Target protein, from the DUF1878 family of Bacillaceae: MDHLLTRIEKLEYHQTLLMKMIRSAGFEFDRLVITHNLGQPEVEEFLIMCEELNKEMLEQKAEKFIFYAPLFVQFKRRLTPKLDHREVIEACLKQRIFPELMDKLKRNIED

Starting minibinder: GRELIRRFRRVADVSAEIGRRIRAARRSASSEASRENVRLTAEAFPVHLREVLNVRADLRREYGQ

Structure prediction before any mutation:
Amino acid sequence: MDHLLTRIEKLEYHQTLLMKMIRSAGFEFDRLVITHNLGQPEVEEFLIMCEELNKEMLEQKAEKFIFYAPLFVQFKRRLTPKLDHREVIEACLKQRIFPELMDKLKRNIED
Amino acid sequence: GRELIRRFRRVADVSAEIGRRIRAARRSASSEASRENVRLTAEAFPVHLREVLNVRADLRREYGQ
């Protein structure tokens, strides 16, 4: 059982994020990663998902088919249950992670 | 075993260094961006430290001492 190894690896990863946060500004997403206990593979999966949705968004713009609601549904469905989609979208905007995509997704958040 | 304990010892050392840097940054932060950084880091650090302490306890149970 390698529970301890995985936990130590996660602590090492979170330390790289904390050191990065000390050096510069705008790391609200990094704070969510640490406070909600995401590992590096989970963050990588999230970024891959965002890249796929961003490519789809850009294709829709190029073809002038603007249907952002399906992208929002996919984002909510695929997002780790560890995170709230509203907090993630806002944190990514603040940290400039896929900011155009996140702006479009934000417009679909229910009042 | 011994490799896990050695890696964890480095984690503990780095955690202590992060704590020192956060305190220094609080004393020297002069811009709004710098104060925002210190705030976000200070909010995340206690969560990190709690898990460091939990892992230390679990290592002591698994490997003694």
């Amino acid at each position: 059982m390698d529970h301890l190894l995985t936990r130590i690896e996660k602590l090492e990863y979170h330390q790289t994020l904390l050191m990065k946060m000390i050096r510069s500004a705008g790391f609200e997403f990094d704070r969510l990663v640490i406070t909600h206990n995401l590992g590096q593979p989970e963050v990588e999966e999230f970024l891959i998902m965002c890249e796929e949705l961003n490519k789809e968004m850009l294709e829709q713009k190029a073809e002038k088919f603007i249907f952002y609601a399906p992208l929002f549904v996919q984002f909510k469905r695929r997002l780790t249950p560890k995170l709230d989609h509203r907090e993630v979208i806002e944190a990514c905007l603040k940290q400039r992670i896929f900011p155009e995509l996140m702006d479009k997704l934000k417009r679909n958040i229910e009042d | 075993g011994r490799e896990l304990i050695r890696r964890f010892r480095r984690v503990a050392d780095v955690s202590a260094e992060i704590g020192r840097r956060i305190r220094a940054a609080r004393r020297s932060a002069s811009s709004e961006a710098s104060r925002e950084n210190v705030r976000l880091t200070a909010e995340a650090f206690p969560v990190h430290l709690r898990e460091v302490l939990n892992v230390r306890a679990d290592l002591r149970r698994e490997y003694g001492q």

The site is largely helical. Target Leu4, Leu5, Ile8, Leu11, Leu18, Met19 and Ile22 form a hydrophobic stripe, with target Gln15 in its middle and target Arg7, Glu12 and Arg31 supplying charges nearby. The binder lays two helices against it. The structures and binding effects here may be plausible, but they are computed, not measured.

Each mutant is made from the best design so far, the parent, and compared with it. Residues belong to the binder unless marked as the target's.

## Arg7Phe and Glu43Pro

Arg7 forms a salt bridge with target Glu12, and Glu43 another with target Arg31. The swaps are predicted to be tolerated, without gain, so the parent stays. Phe7 lies against target Leu5, Ile8, Glu9 and Glu12, while Pro43 makes no lasting contact. New packing may offset the lost bridges.

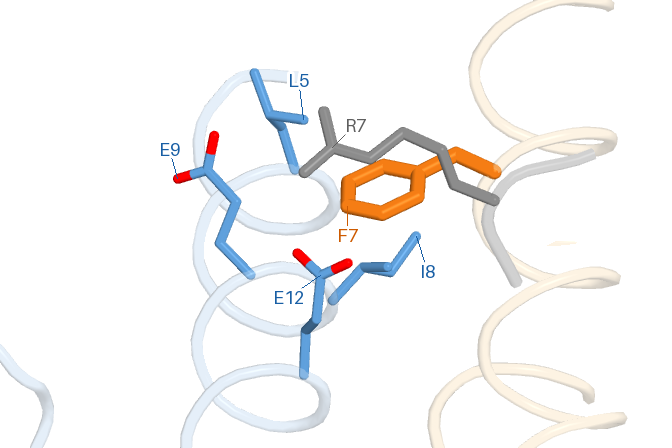
Arg7Phe, with the old side chain gray, the new one orange, and target Leu5, Ile8, Glu9 and Glu12 blue. Each close-up shows one of several predicted models, with close polar atoms joined by dashes; only those that persist from model to model count as bonds in the text.

## Val14Thr and Asp58Phe

Val14 rests on target Gln15, and Asp58 pairs with target Arg7. The predicted effect is strongly negative. The mutant cannot be placed reliably on the target, so lost charge pairing and weaker hydrophobic packing are only possible causes.

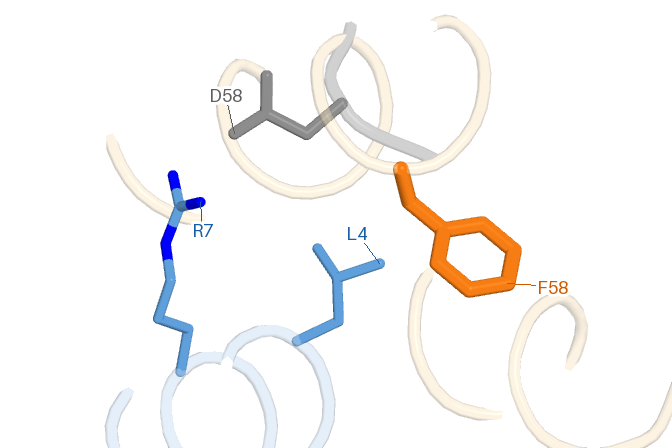
Asp58Phe, overlaid on the parent's pose, with target Leu4 and Arg7.

## Arg21Glu and Asn54Arg

Arg21, in the first helix, lies across target Met19 and Ile22; Asn54, in the second, grazes target Arg7. Together the swaps are predicted to impair binding. Glu21 hardly reaches target Ile22, and Arg54 stays at the fringe of target Arg7. Lost packing or like-charge repulsion could be responsible.

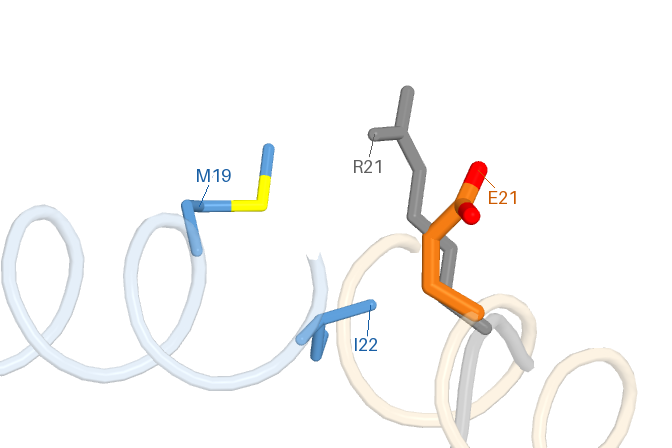
Arg21Glu with target Met19 and Ile22.

## Leu4Val

Leu4 covers target Leu5 and Ile8 at one end of the stripe. Shortening it is predicted to destabilize the complex. Val4 only brushes target Ile8, suggesting that this patch needs leucine's reach as well as its hydrophobicity.

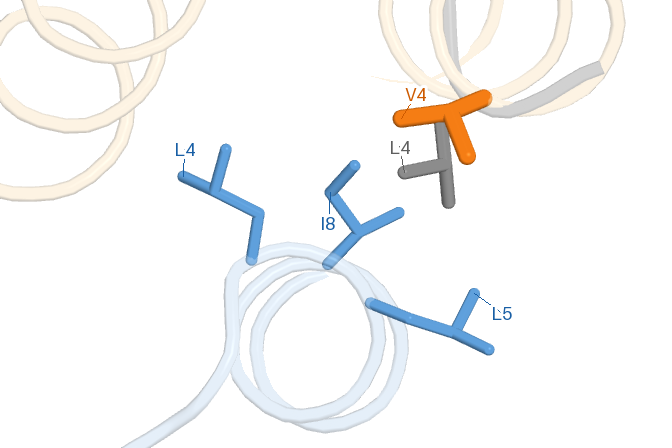
Leu4Val with target Leu4, Leu5 and Ile8.

## Ser28Glu

Ser28, late in the first helix, has no persistent partner on the target. The swap is predicted to be damaging. Glu28 finds no partner either. Asn37 loses a hydrogen bond to the backbone of target Ala25, but the contacts offer no direct explanation.

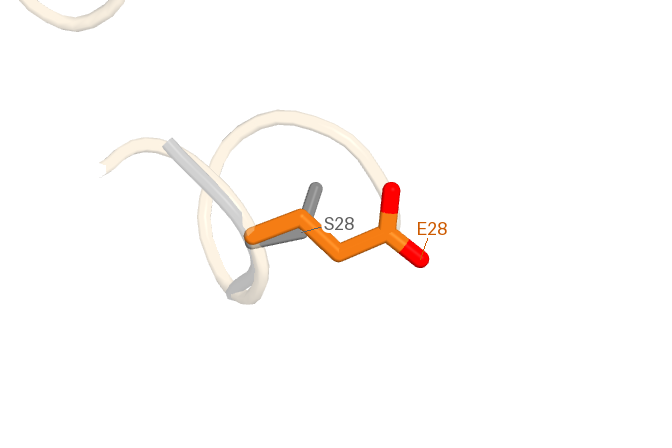
Ser28Glu, with no target residue near enough to draw.

## Ser28Glu and Ala44Leu

The same swap at the unengaged Ser28 now accompanies one at Ala44, which touches target Ile34 from the second helix. The pair is predicted to improve binding greatly, and this mutant becomes the parent. Glu28 remains unpaired, whereas Leu44 fits against target Met21, Arg31 and Ile34. Since Ser28Glu alone is unfavorable, the gain points to leucine, which probably fills space that alanine's methyl leaves empty.

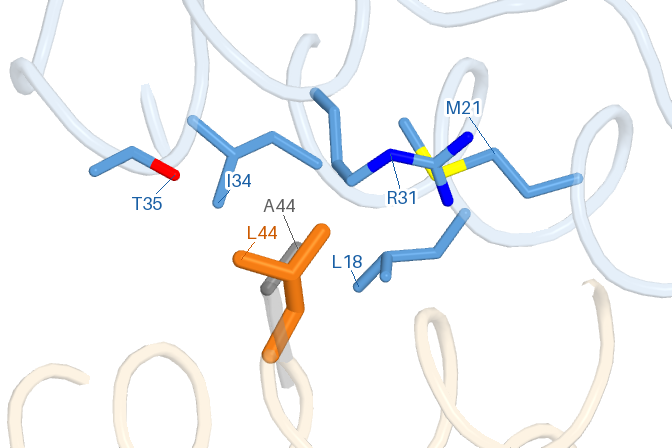
Ala44Leu with target Leu18, Met21, Arg31, Ile34 and Thr35.

## Asn37Ile and Leu40Tyr

In this parent, Asn37 hydrogen-bonds to the backbone of target Met21 and Ser24 and touches target Ala25, while Leu40 leans on target Arg31. The predicted effect is negative. Ile37 meets target Met21, Ser24 and Phe27, and Tyr40 meets target Phe27 and Arg31. The extra packing may not repay asparagine's lost hydrogen bonds, though tyrosine's bulk could also contribute.

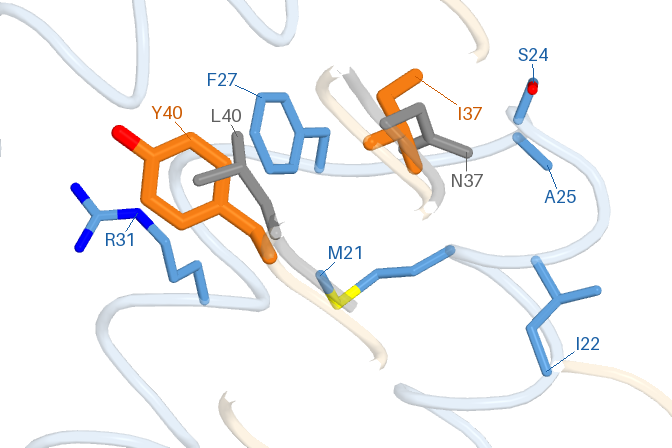
Asn37Ile and Leu40Tyr with target Met21, Ile22, Ser24, Ala25, Phe27 and Arg31.

## Glu17Asp and Glu51Ser

Glu17 skims target Met19, whereas Glu51 both pairs with target Arg7 and rests on target Leu11. Shortening the two is predicted to impair binding. Asp17 remains marginal, but Ser51 loses the salt bridge and most of the packing, making it the likelier cause.

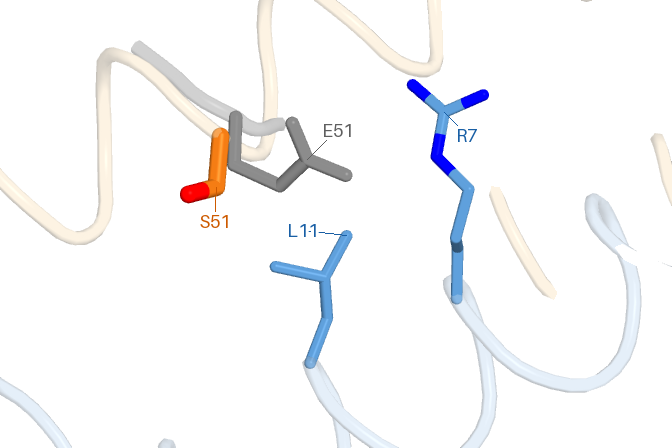
Glu51Ser with target Arg7 and Leu11.

## Leu59Val

Leu59, late in the second helix, makes only glancing contact with target Leu4 and Ile8. Valine here is predicted to be severely damaging. Val59 actually settles against target Leu4, so the local contacts do not explain it. Farther away, Asn37 loses its bond to the backbone of target Met21 and Leu40 moves from target Arg31 to target Phe27, hinting at a shift in the binder's seating.

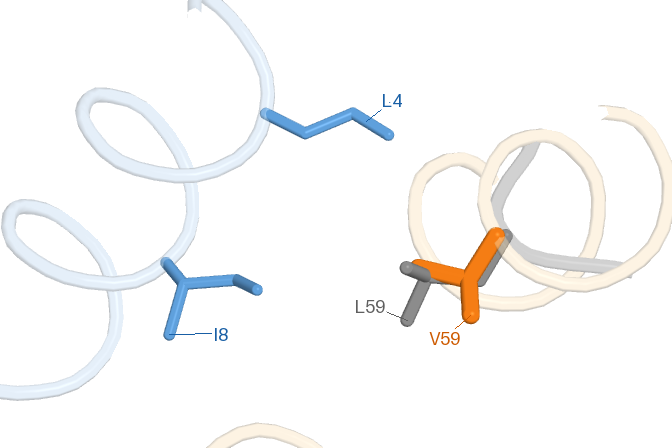
Leu59Val with target Leu4 and Ile8.

## Arg21Glu

Arg21 still lies over target Met19 and Ile22, and this time it is swapped alone. The change is predicted to be advantageous and is carried forward alongside Glu28 and Leu44. Glu21 forms a salt bridge with target Arg23, a loop residue that now also pairs with Glu28 and touches Ala25. Asn37 gains a bond to the backbone of target Ile22.

The two glutamates, two turns apart, appear to cradle the arginine. The earlier Glu21 mutant lacks Glu28 and Leu44 and carries Arg54, any of which might explain its different outcome.

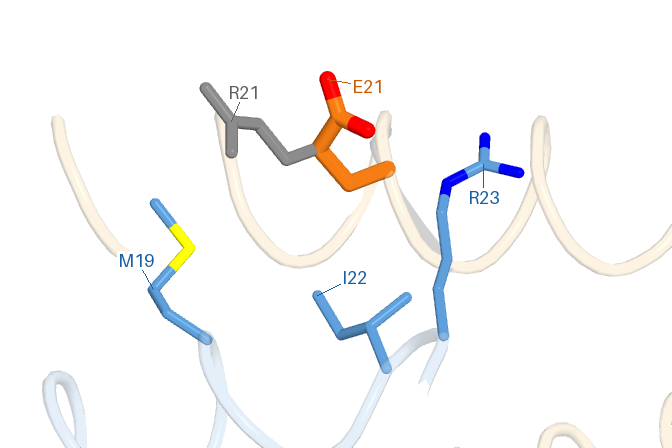
Arg21Glu with target Met19, Ile22 and Arg23.

## Leu59Val with Glu21 present

Leu59 again sits just within reach of target Leu4 and Ile8. Now the predicted effect is neutral, and the parent is kept. Val59 contacts target Leu4 as before, but distant contacts hold. Perhaps the bridges to target Arg23 steady the binder.

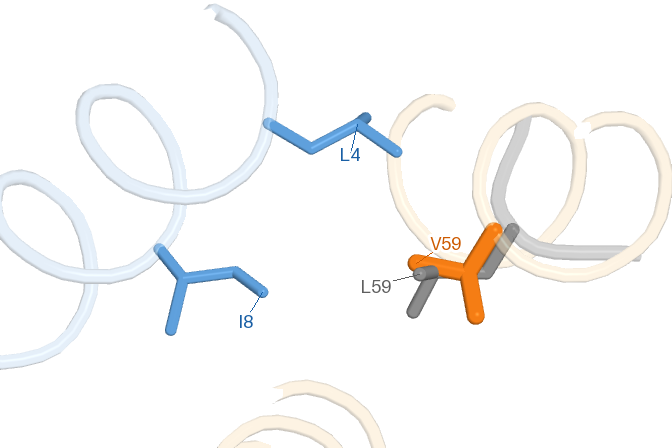
Leu59Val beside target Leu4 and Ile8.

## Leu4Val with Glu21 present

Leu4 retains its contacts with target Leu5 and Ile8 in this parent. The swap is predicted to destabilize the complex markedly. Once more Val4 scarcely reaches target Ile8, and with no other contacts changing, lost hydrophobic packing is the simplest reading.

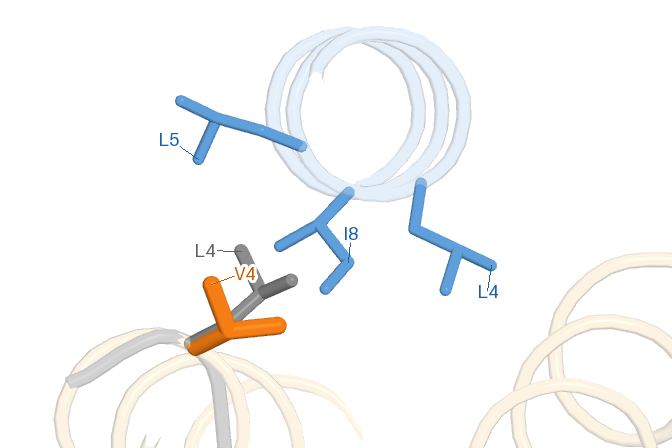
Leu4Val beside target Leu4, Leu5 and Ile8.

## Leu40Gln

Leu40, in the second helix, lies against target Arg31. Glutamine is predicted to be tolerated, but is not carried forward. Gln40 keeps the same contact, presumably because its methylenes can also lie along the arginine side chain.

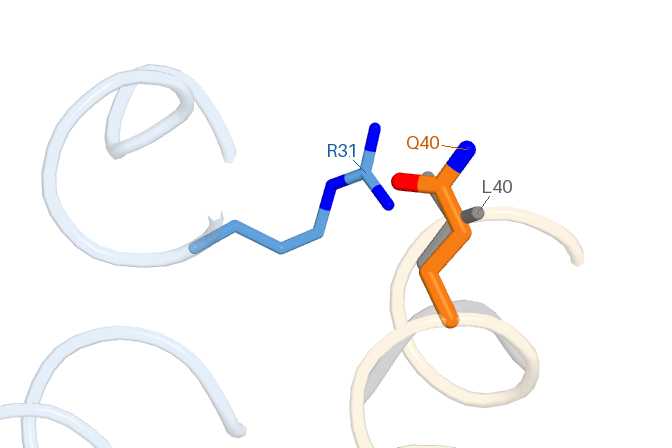
Leu40Gln with target Arg31.

## Leu4Val and Leu40Gln

This mutant changes both Leu4, on target Leu5 and Ile8, and Leu40, on target Arg31. Predicted binding is essentially unchanged, and the parent stands. Val4 again gives up most of its packing, but Gln40 now adds a hydrogen bond to target Arg31. That may compensate, although Leu40Gln alone brings no gain, so the explanation is incomplete.

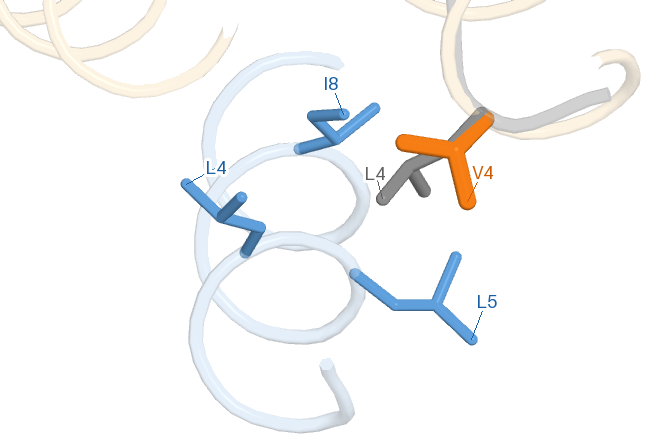
Leu4Val in the double mutant, with target Leu4, Leu5 and Ile8.

## Arg23Ala and Leu40Gln

The binder's own Arg23 has no regular contact with the target, while Leu40 adjoins target Arg31. The predicted effect is neutral, and neither swap is kept. Ala23 stays off the interface, and Gln40 both touches and hydrogen-bonds to target Arg31. That bond seems to add little here, perhaps because water competes for it.

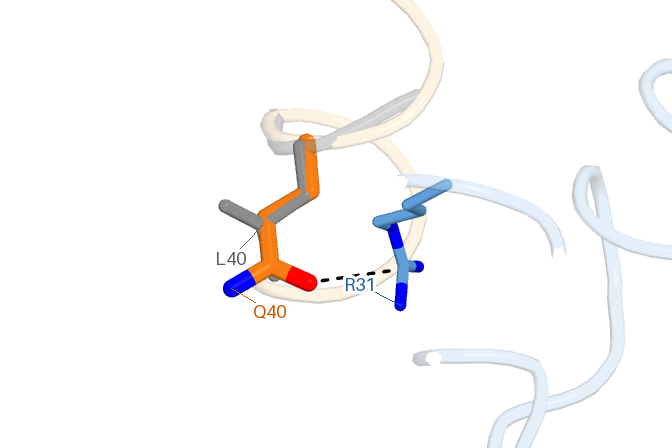
Leu40Gln beside target Arg31.

## Ser31Gly and Thr41Val

Ser31 sits in the binder's loop without a stable target contact. Thr41 nestles against target Met21 and Ile22 and hydrogen-bonds to the former's backbone. These swaps are predicted to impair binding greatly. Val41 preserves the packing but lacks the hydroxyl for that bond, and Ala25 and Glu28 let go of target Arg23. The hydroxyl may hold this region in register, though a more flexible glycine loop could also disturb it.

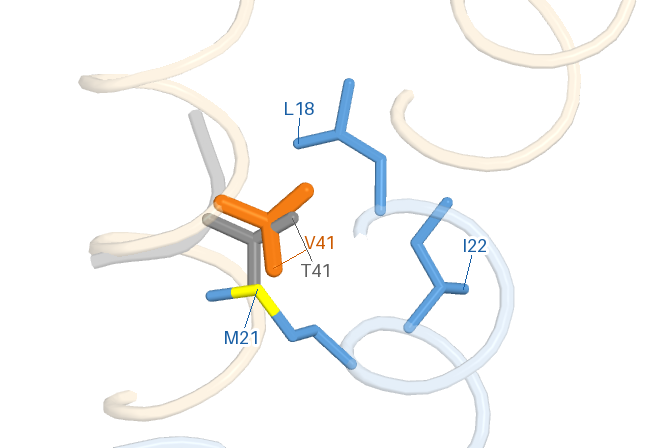
Thr41Val with target Leu18, Met21 and Ile22.

## Glu17Thr and Asn54Phe

Glu17 now rests on target Met19, and Asn54 remains peripheral to target Arg7. A large negative effect is predicted. Thr17 loses contact, and Phe54 gains nothing. The bonds from Asn37 to the backbone of target Ile22 and from Thr41 to that of target Met21 also disappear. Threonine's short reach and poorer helix propensity may matter, but the swaps cannot be separated.

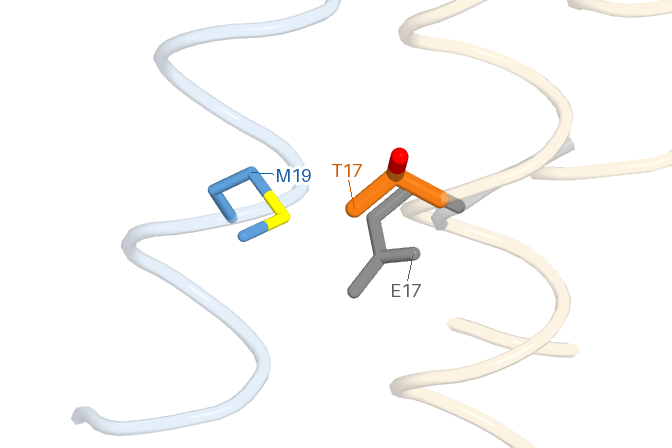
Glu17Thr with target Met19.

## Glu21Leu

Glu21 is paired with target Arg23 in the parent. Replacing it with leucine is predicted to be very damaging. Leu21 only skirts target Met19 and Ile22, and target Arg23 also loses Ala25 and Glu28. As neither arginine nor leucine here supports that cluster, the carboxylate probably organizes it.

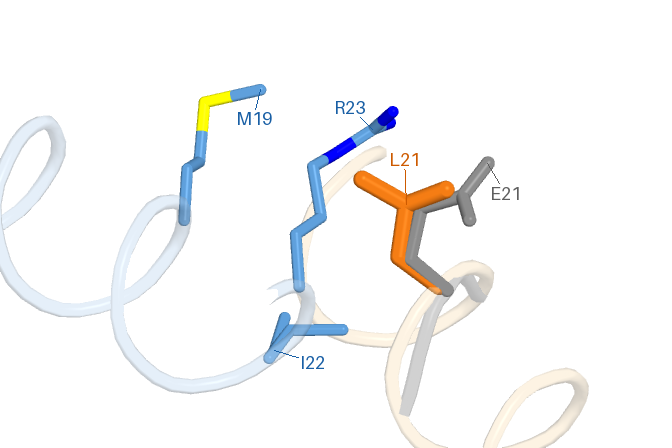
Glu21Leu with target Met19, Ile22 and Arg23.

## The final design and what the target wants

The best design overall carries Arg21Glu, Ser28Glu and Ala44Leu: GRELIRRFRRVADVSAEIGREIRAARREASSEASRENVRLTAELFPVHLREVLNVRADLRREYGQ

Its interface is modelled with confidence, and the three swaps together are predicted to improve binding greatly over the start.

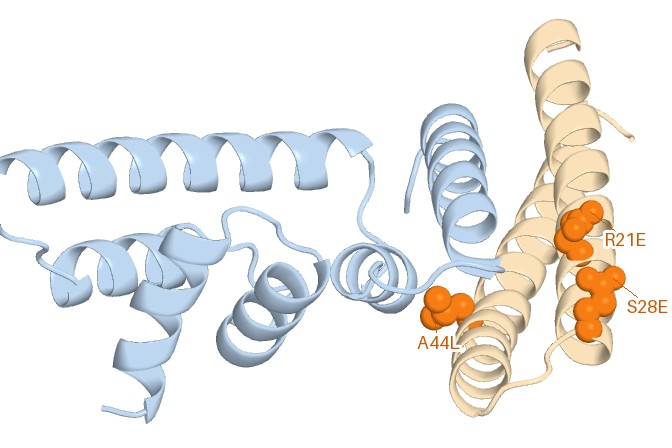
The final complex, with the target pale blue, the binder pale orange, and the Arg21Glu, Ser28Glu and Ala44Leu side chains as orange spheres.

The predictions favor hydrophobic cover along the target's stripe, supplied by Leu4, Phe8, Val11, Ile18, Ile22, Val52 and Val55, and a leucine-sized side chain at position 44 against target Met21, Arg31 and Ile34. Within that surface, Ser15 and His48 hydrogen-bond to target Gln15. Of these positions, only 4 and 44 are probed by swaps.

Around the stripe they favor acids facing the target's arginines: Glu21 and Glu28 together for target Arg23, and Glu51 and Asp58 for target Arg7. Small polar side chains at 37 and 41 suit the backbone around target Met21, although the evidence for 37, 41, 51 and 58 comes from double mutants. Position 40 accepts leucine or glutamine.

The predictions argue against trading those polar partners for hydrophobic side chains, and against shortening Leu4 or Leu59 to valine, which is neutral at best and very costly in some backgrounds.